The target is a DUF6088 family protein from Pseudomonas.

Target sequence: MKTLPQTILEQSRQLPEGGMLAARDFLHLGSRAAVDQAFSRLAKAGLLIRVLRGLYVAPVTSRFGTRAPAVEKVVQALAQKTQDVITDSGARAANGLG

Starting antibody Fv, with VH and VL each numbered sequentially: VH: QVQLQQSGAELVKPGASVKLSCKASGYNFILGWIYWVKQRPGQGLEWIGEIAPLLGTANFNEKFKSKATLTVDKSSSTAYMQLSSLTSEDSAVYYCTREGVKGYWGQGTLVTVSA VL: DIQMTQSPASLSVSVGETVTITCRASENIYDDVAWYQQKQGKSPQLLVYAADILKDGVPSRFSGSGSGTQYSLKINSLQSEDFGSYYCQHEDDDTMTFGGGTKLEIK

A model of the two together, with the target as the first chain:
Amino acid sequence: MKTLPQTILEQSRQLPEGGMLAARDFLHLGSRAAVDQAFSRLAKAGLLIRVLRGLYVAPVTSRFGTRAPAVEKVVQALAQKTQDVITDSGARAANGLG
Amino acid sequence: QVQLQQSGAELVKPGASVKLSCKASGYNFILGWIYWVKQRPGQGLEWIGEIAPLLGTANFNEKFKSKATLTVDKSSSTAYMQLSSLTSEDSAVYYCTREGVKGYWGQGTLVTVSA
Amino acid sequence: DIQMTQSPASLSVSVGETVTITCRASENIYDDVAWYQQKQGKSPQLLVYAADILKDGVPSRFSGSGSGTQYSLKINSLQSEDFGSYYCQHEDDDTMTFGGGTKLEIK
Repeated sequence: MKTLPQTILEQSRQLPEGGMLAARDFLHLGSRAAVDQAFSRLAKAGLLIRVLRGLYVAPVTSRFGTRAPAVEKVVQALAQKTQDVITDSGARAANGLG
Repeated sequence: QVQLQQSGAELVKPGASVKLSCKASGYNFILGWIYWVKQRPGQGLEWIGEIAPLLGTANFNEKFKSKATLTVDKSSSTAYMQLSSLTSEDSAVYYCTREGVKGYWGQGTLVTVSA
Repeated sequence: DIQMTQSPASLSVSVGETVTITCRASENIYDDVAWYQQKQGKSPQLLVYAADILKDGVPSRFSGSGSGTQYSLKINSLQSEDFGSYYCQHEDDDTMTFGGGTKLEIK
């Protein structure tokens, strides 16, 4: 049986570049504490990148190494996860970030 | 080799601001969060906050939310912390450290606030 | 916020003795505890993470244990280089908390 971290990583590989995983979407696989711990440990191991509390993206891995996903793709995915109101109503979610 | 190189000691007057730097090398700066920690003389470690270089998103200990501002410069792999409205309570060594199980810490920056 | 209560605040011990430092969390922290050593004038150095996993290169006389709300760092057969301050640390998704520290001094 696949472990919770293995399942999270496999699902992360199915997403397009900048695709976002929310820890709350994995609660069918374990308790809140177990899911939060699995995500946190994957981020500390460098296998996911924490963007905000409970929100993660996968690094892009190729034969040339590992890089972060493109910022604009992450911003688009974040807007979808936090419901597009953040970017449309004059509020800024991720605009102007580094 | 992973290194976090912090800026040099600061001697500043009350009411001023100071901007501390933490330059990372030996790993991909964008992939992990940078944490900032305060230690007053003879005292323990206090978490100030953290910043993700990817989006510049930050979280703060509520105690420091109005005191500290965190930024990053991705092109130079450098994290910054600005401390504002300095008082003697801000005299401390400030450390940066990175996310991960390797336990890499900067060497610390001494800030002395003196009239 | 989770509180980390570390004890004792200080210990005066001799080389060769065994030391136990404890850390109590205000709620279950699911083994997300690290232990750090800090020598005078130096940065903290990681000893143990995930409650009981020894960082590579740390001497085996150090060990971590515990679960739930109670965690401990044990130093068997204390050496002269082990004197300094020790901190437990808990980290979750968006906060980090340190215990108050334990100063370990030569008797």

Every structure and binding outcome here was predicted by computer, and none was measured.

## VH E50I

The first variant carried VH E50I, in CDR-H2, and predicted binding was much weaker. The glutamate had formed a salt bridge with target R50, which isoleucine only grazed. VH W33 also lost its hydrogen bond to the R50 backbone and its packing against target V51. Removing the arginine's charged partner probably unsettled the whole patch, so the starting design remained the incumbent.

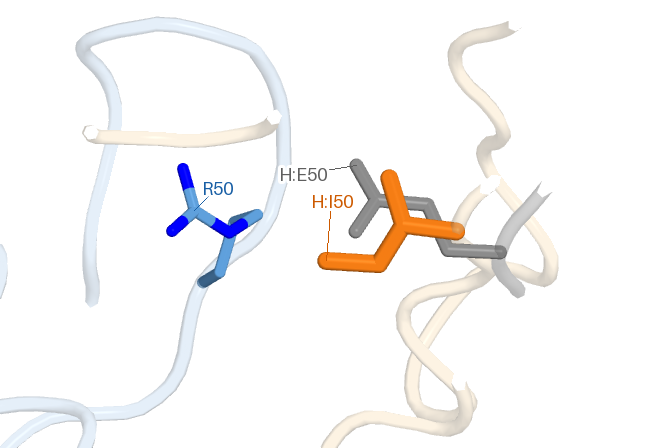
VH E50I beside target R50, with the old side chain in gray, the new one in orange and the target in blue. Each close-up shows one of several predicted models, with close polar atoms joined by dashes; the text follows the consensus of the predictions, so the two can differ.

## VL D93E

With VL D93E, in CDR-L3, the modelled interaction was about as strong as before. Glutamate preserved the salt bridge to target R50 and the hydrogen bonds to Y56 and the G54 backbone. Its longer reach also brought it near the like charge of target D36. Either acid seemed able to do the job, and the aspartate stayed.

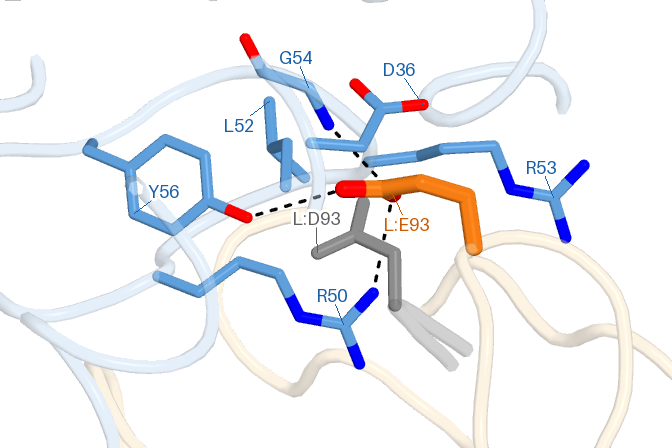
VL D93E among target D36, R50, R53, G54 and Y56.

## VH T57E

VH T57E, in CDR-H2, was expected to leave affinity essentially unchanged. Threonine had rested against target L52 and hydrogen-bonded to the V51 backbone. Glutamate kept the L52 contact and bonded to the backbone of target R53 instead. This looked like an even trade, and it was not carried forward.

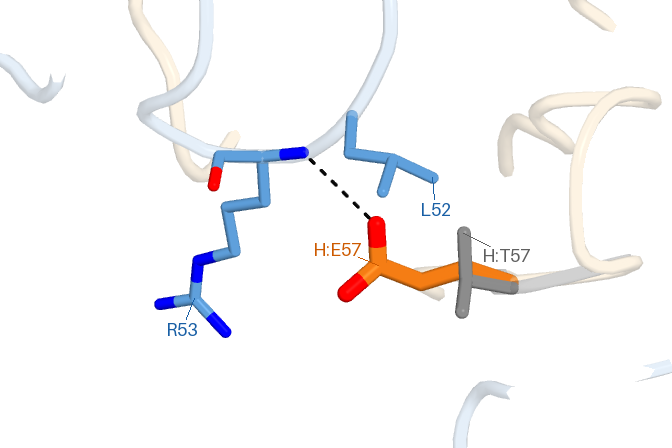
VH T57E near target L52 and R53, with the old binder laid onto the new pose.

## VH L31Q

Next came VH L31Q, in CDR-H1, and the predicted effect was negative. Leucine had lain against target I49 and A68, whereas glutamine held on to I49 alone. A polar amide was probably a poorer match for this nonpolar surface, and a new salt bridge from VH E99 to target R50 did not make up the difference. Leucine was retained.

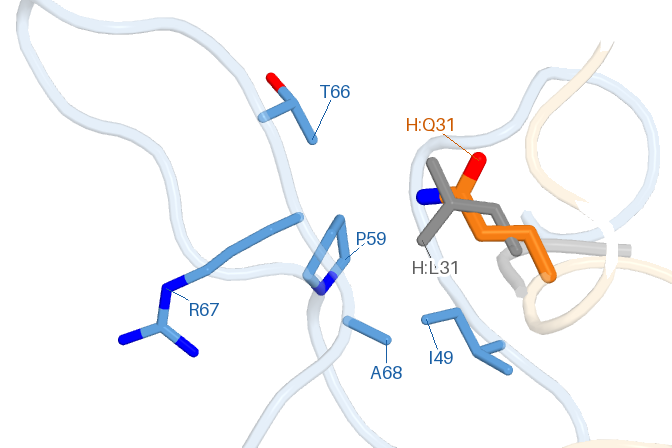
VH L31Q with target I49, P59, T66, R67 and A68.

## VH W33F

The VH W33F variant, also in CDR-H1, was expected to be a stronger binder. Tryptophan had packed against target R50 and V51 and hydrogen-bonded to the R50 backbone. Phenylalanine could not make that bond, but the binder shifted and the ring now lay along the target from R50 through R53. VH L31 reached target V71, VH A52 met target L52, and VH N59 met target R53.

The smaller ring apparently let the surfaces settle together, outweighing the lost bond and another from the VL Y30 backbone to target Q37. This variant became the incumbent.

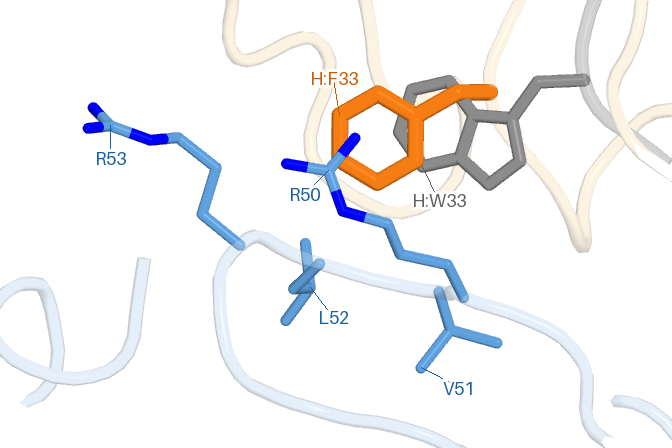
VH W33F against target R50, V51, L52 and R53.

## VH V101R

On that background, VH V101R, in CDR-H3, made the modelled interaction much weaker. Valine had touched target A45, but arginine found no lasting partner. The binder moved, pulling VH I30 off target V71 and VH L31 off target V51 and P69. A long, positive side chain was plausibly unwelcome so near target K44, and the substitution was dropped.

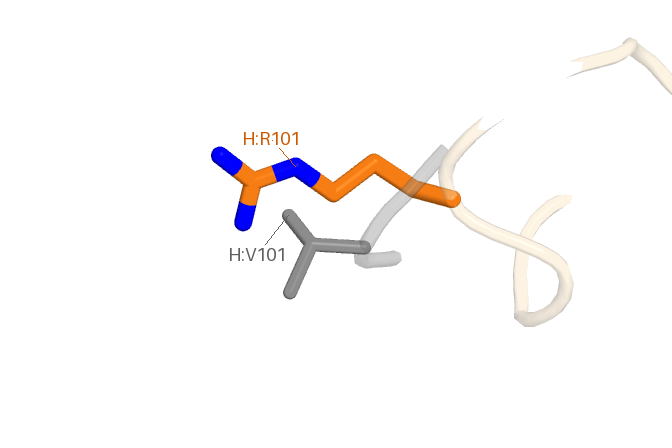
VH V101R with the old binder laid onto the new pose, where no target residue is close enough to be drawn.

## VH N59Y

Predicted binding held level after VH N59Y, in CDR-H2. Tyrosine leaned on target R53, as asparagine had. That arginine also gained a salt bridge with VH E50 and a hydrogen bond with the VL D94 backbone. The contacts did not explain why these additions brought no benefit, and the incumbent stood.

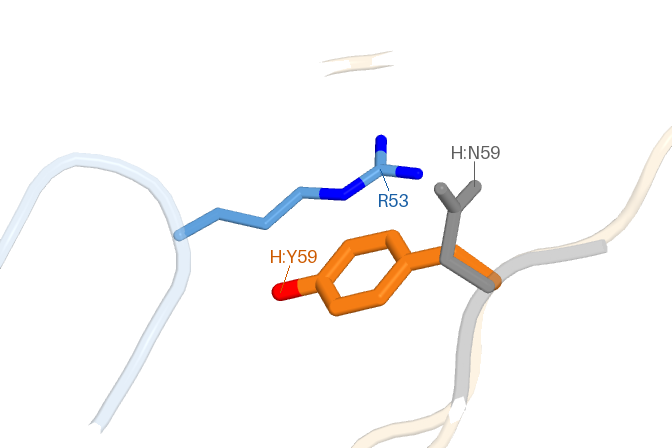
VH N59Y beside target R53.

## VL D94S

VL D94S, in CDR-L3, had a neutral predicted effect. The aspartate's salt bridge with target R53 gave way to a hydrogen bond from serine. A polar partner therefore seemed sufficient here, even without a charge. With nothing gained, aspartate was kept.

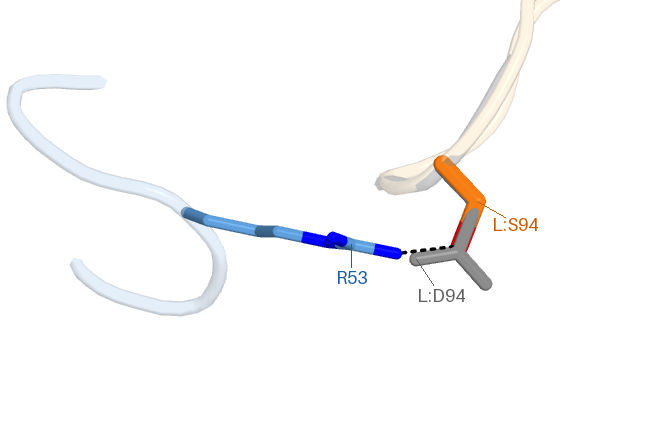
VL D94S next to target R53.

## VH G32Y

The substitution VH G32Y, in CDR-H1, was expected to enhance affinity. Glycine, lacking a side chain, had only brushed target I49, R50 and V51. Tyrosine packed against I49, with no contacts gained or lost elsewhere. The ring most likely covered hydrophobic surface that had gone unused, and replacing glycine may also have steadied the loop. The new incumbent carried both VH Y32 and VH F33.

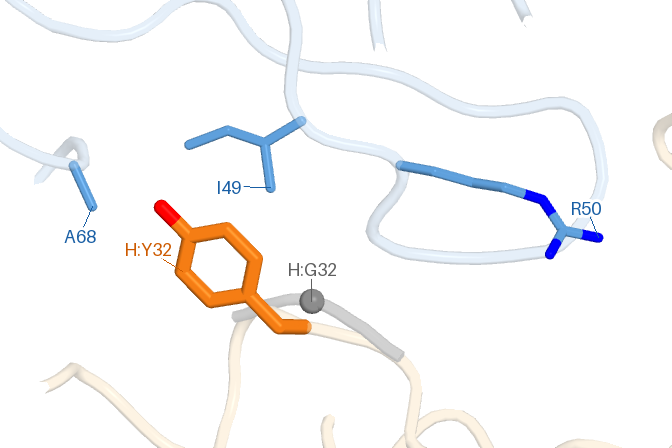
VH G32Y with target I49, R50 and A68.

## VH T57Q

VH T57Q made no appreciable difference to predicted binding. By this stage the threonine had only a glancing contact with target L52, and glutamine did no more. The position appeared to lie at the rim of the interface, so the incumbent was left as it was.

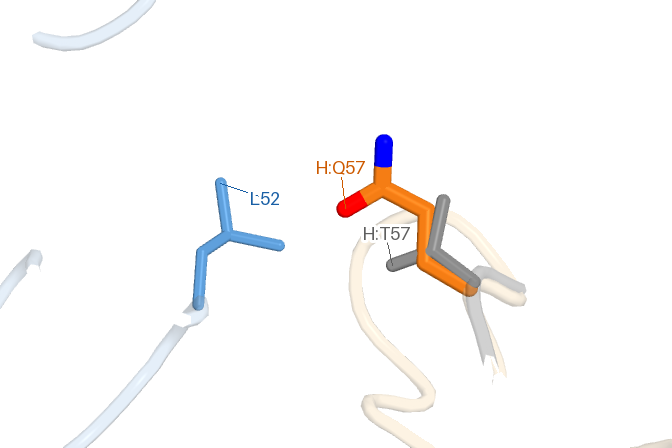
VH T57Q near target L52.

## VH V101R alongside VH Y32

When VH V101R was made in the current incumbent, predicted binding was far weaker. Valine had sat just within reach of target K44 and A45. With arginine, the complex could not be modelled reliably, leaving no new contacts to interpret. Crowding or charge repulsion would fit the result on both backgrounds, and valine stayed.

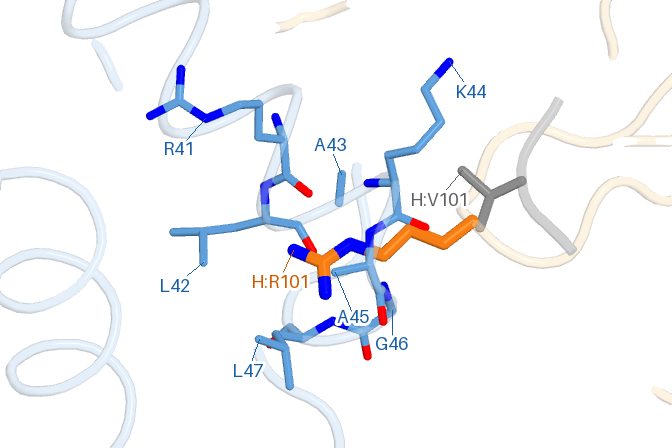
VH V101R near target R41, K44 and A45, with the variant laid onto the earlier design's pose.

## VH T57E alongside VH Y32

VH T57E was also revisited, and expected affinity stayed about the same. Glutamate, like threonine, merely skimmed target L52. Neither an amide nor an acid had mattered at this position, consistent with a side chain facing mostly solvent. Threonine remained.

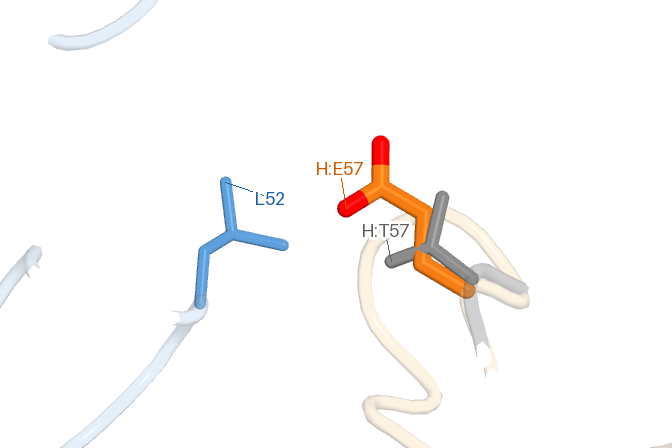
VH T57E beside target L52.

## VH Y32R

The VH Y32R variant was expected to be a much weaker binder. Arginine gave up the tyrosine's packing on target I49 and hydrogen-bonded to the backbone of target K44. The binder slid, and VH I30 and L31 traded their contacts with target V71, V51 and P69 for I49 and A68.

Losing the ring was unlikely to be the whole story, since glycine had been workable here. A positive charge near target K44 and R50 probably added a penalty of its own. Tyrosine was retained.

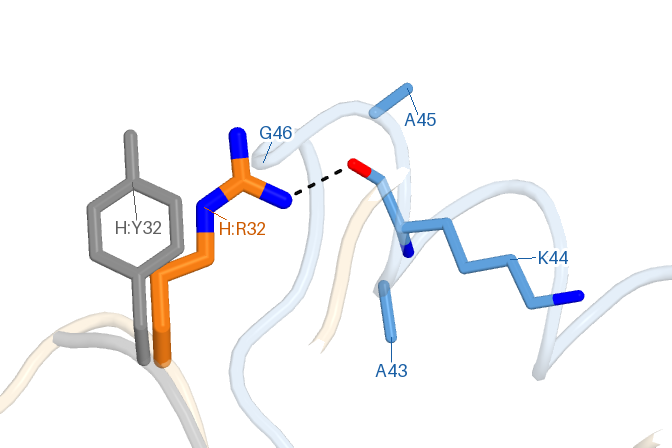
VH Y32R near target A43, K44, A45 and G46, with the old binder laid onto the new pose.

## VH E99Q

For VH E99Q, in CDR-H3, the predicted effect was strongly negative. The glutamate had made only faint contact with target A43, K44 and R50, yet with glutamine no dependable binding arrangement emerged. Direct contacts did not account for such a loss. Because the two side chains are similar in shape, the likely cause was the missing negative charge near the target's lysine and arginine. The incumbent stood.

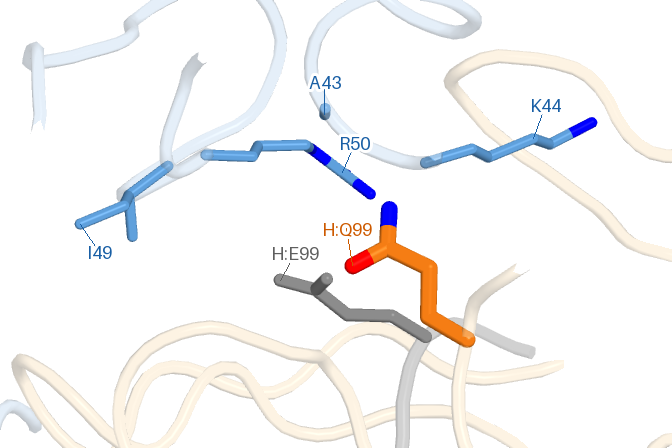
VH E99Q among target A43, K44, I49 and R50.

## VL D92T

After VL D92T, in CDR-L3, the modelled interaction was comparable to the incumbent's. Both residues only just reached target Q37. Nearby, target K44 lost a hydrogen bond from VL Q89 and gained a salt bridge with VL D32, while the VL D93 backbone let go of target R53. This peripheral acid appeared dispensable, but the substitution was not adopted.

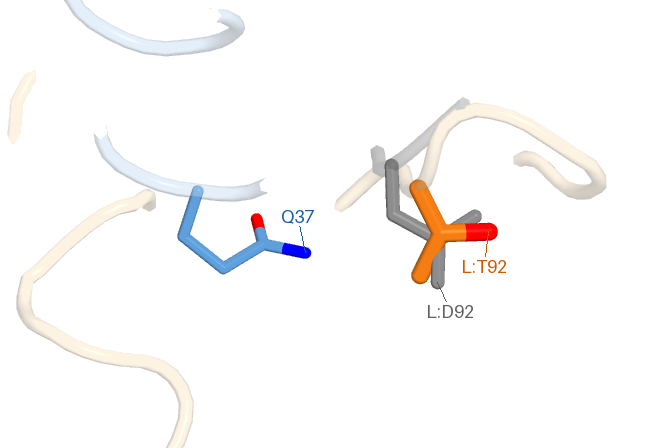
VL D92T near target Q37.

## VL E91I

VL E91I, in CDR-L3, left predicted binding roughly where it was. Its backbone still hydrogen-bonded to target S40, but the glutamate's salt bridge with target K44 disappeared. VH E99 formed a bridge to that lysine instead, which may explain why the loss was tolerated. The incumbent kept its glutamate.

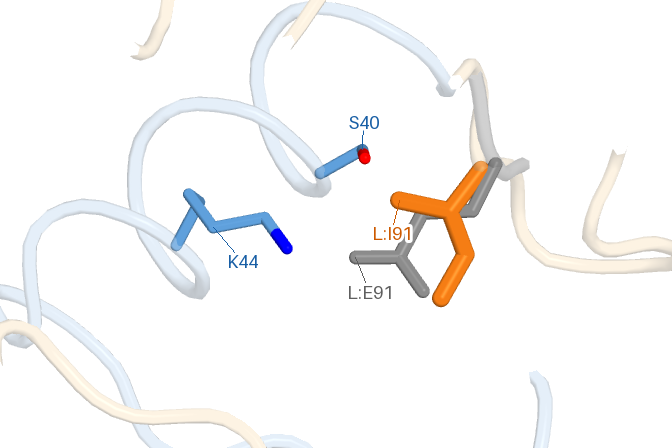
VL E91I with target S40 and K44.

## VH E99L

VH E99L was expected to reduce affinity sharply. Where glutamate had sat loosely beside target A43, K44 and R50, leucine left the binder without a trustworthy placement. A polar and a hydrophobic replacement had now fared alike, which again pointed to the charge they both lacked. The substitution was discarded.

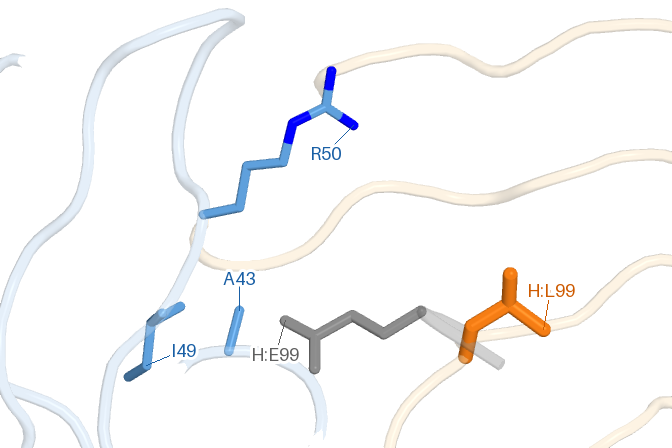
VH E99L near target A43, I49 and R50, with the variant laid onto the earlier design's pose.

## What the predictions favored

The best design combined VH W33F and VH G32Y. Its predicted binding was far stronger than that of the starting Fv, and its interface was modelled with confidence.

Final sequence: VH: QVQLQQSGAELVKPGASVKLSCKASGYNFILYFIYWVKQRPGQGLEWIGEIAPLLGTANFNEKFKSKATLTVDKSSSTAYMQLSSLTSEDSAVYYCTREGVKGYWGQGTLVTVSA VL: DIQMTQSPASLSVSVGETVTITCRASENIYDDVAWYQQKQGKSPQLLVYAADILKDGVPSRFSGSGSGTQYSLKINSLQSEDFGSYYCQHEDDDTMTFGGGTKLEIK

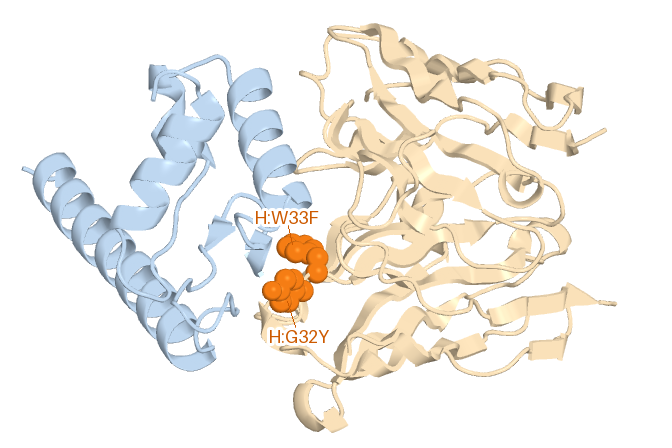
The whole final complex, with the target in pale blue, the binder in pale orange and the side chains that differ from the start as orange spheres.

Against the target's nonpolar surface, the predictions favored hydrophobic side chains in CDR-H1. Leucine at VH 31 met target V51, P69, V71 and V74, and tyrosine at VH 32 covered target I49. At VH 33, phenylalanine suited the stretch from target R50 to R53 better than tryptophan did.

Around target K44 and R50, they favored acids, above all VH E50 and VH E99, although the latter made little direct contact. VL 93 also paired with target R50 and accepted either aspartate or glutamate. VL Y30 and D32 met the target helix bearing Q37 and R41, but were never varied. VH 57 and 59 and VL 91, 92 and 94 tolerated the individual substitutions tried.

The changes to avoid, by these predictions, were glutamine at VH 31, removal of the charge at VH 50 or 99, and arginine at VH 32 or 101, where the compact valine fared much better.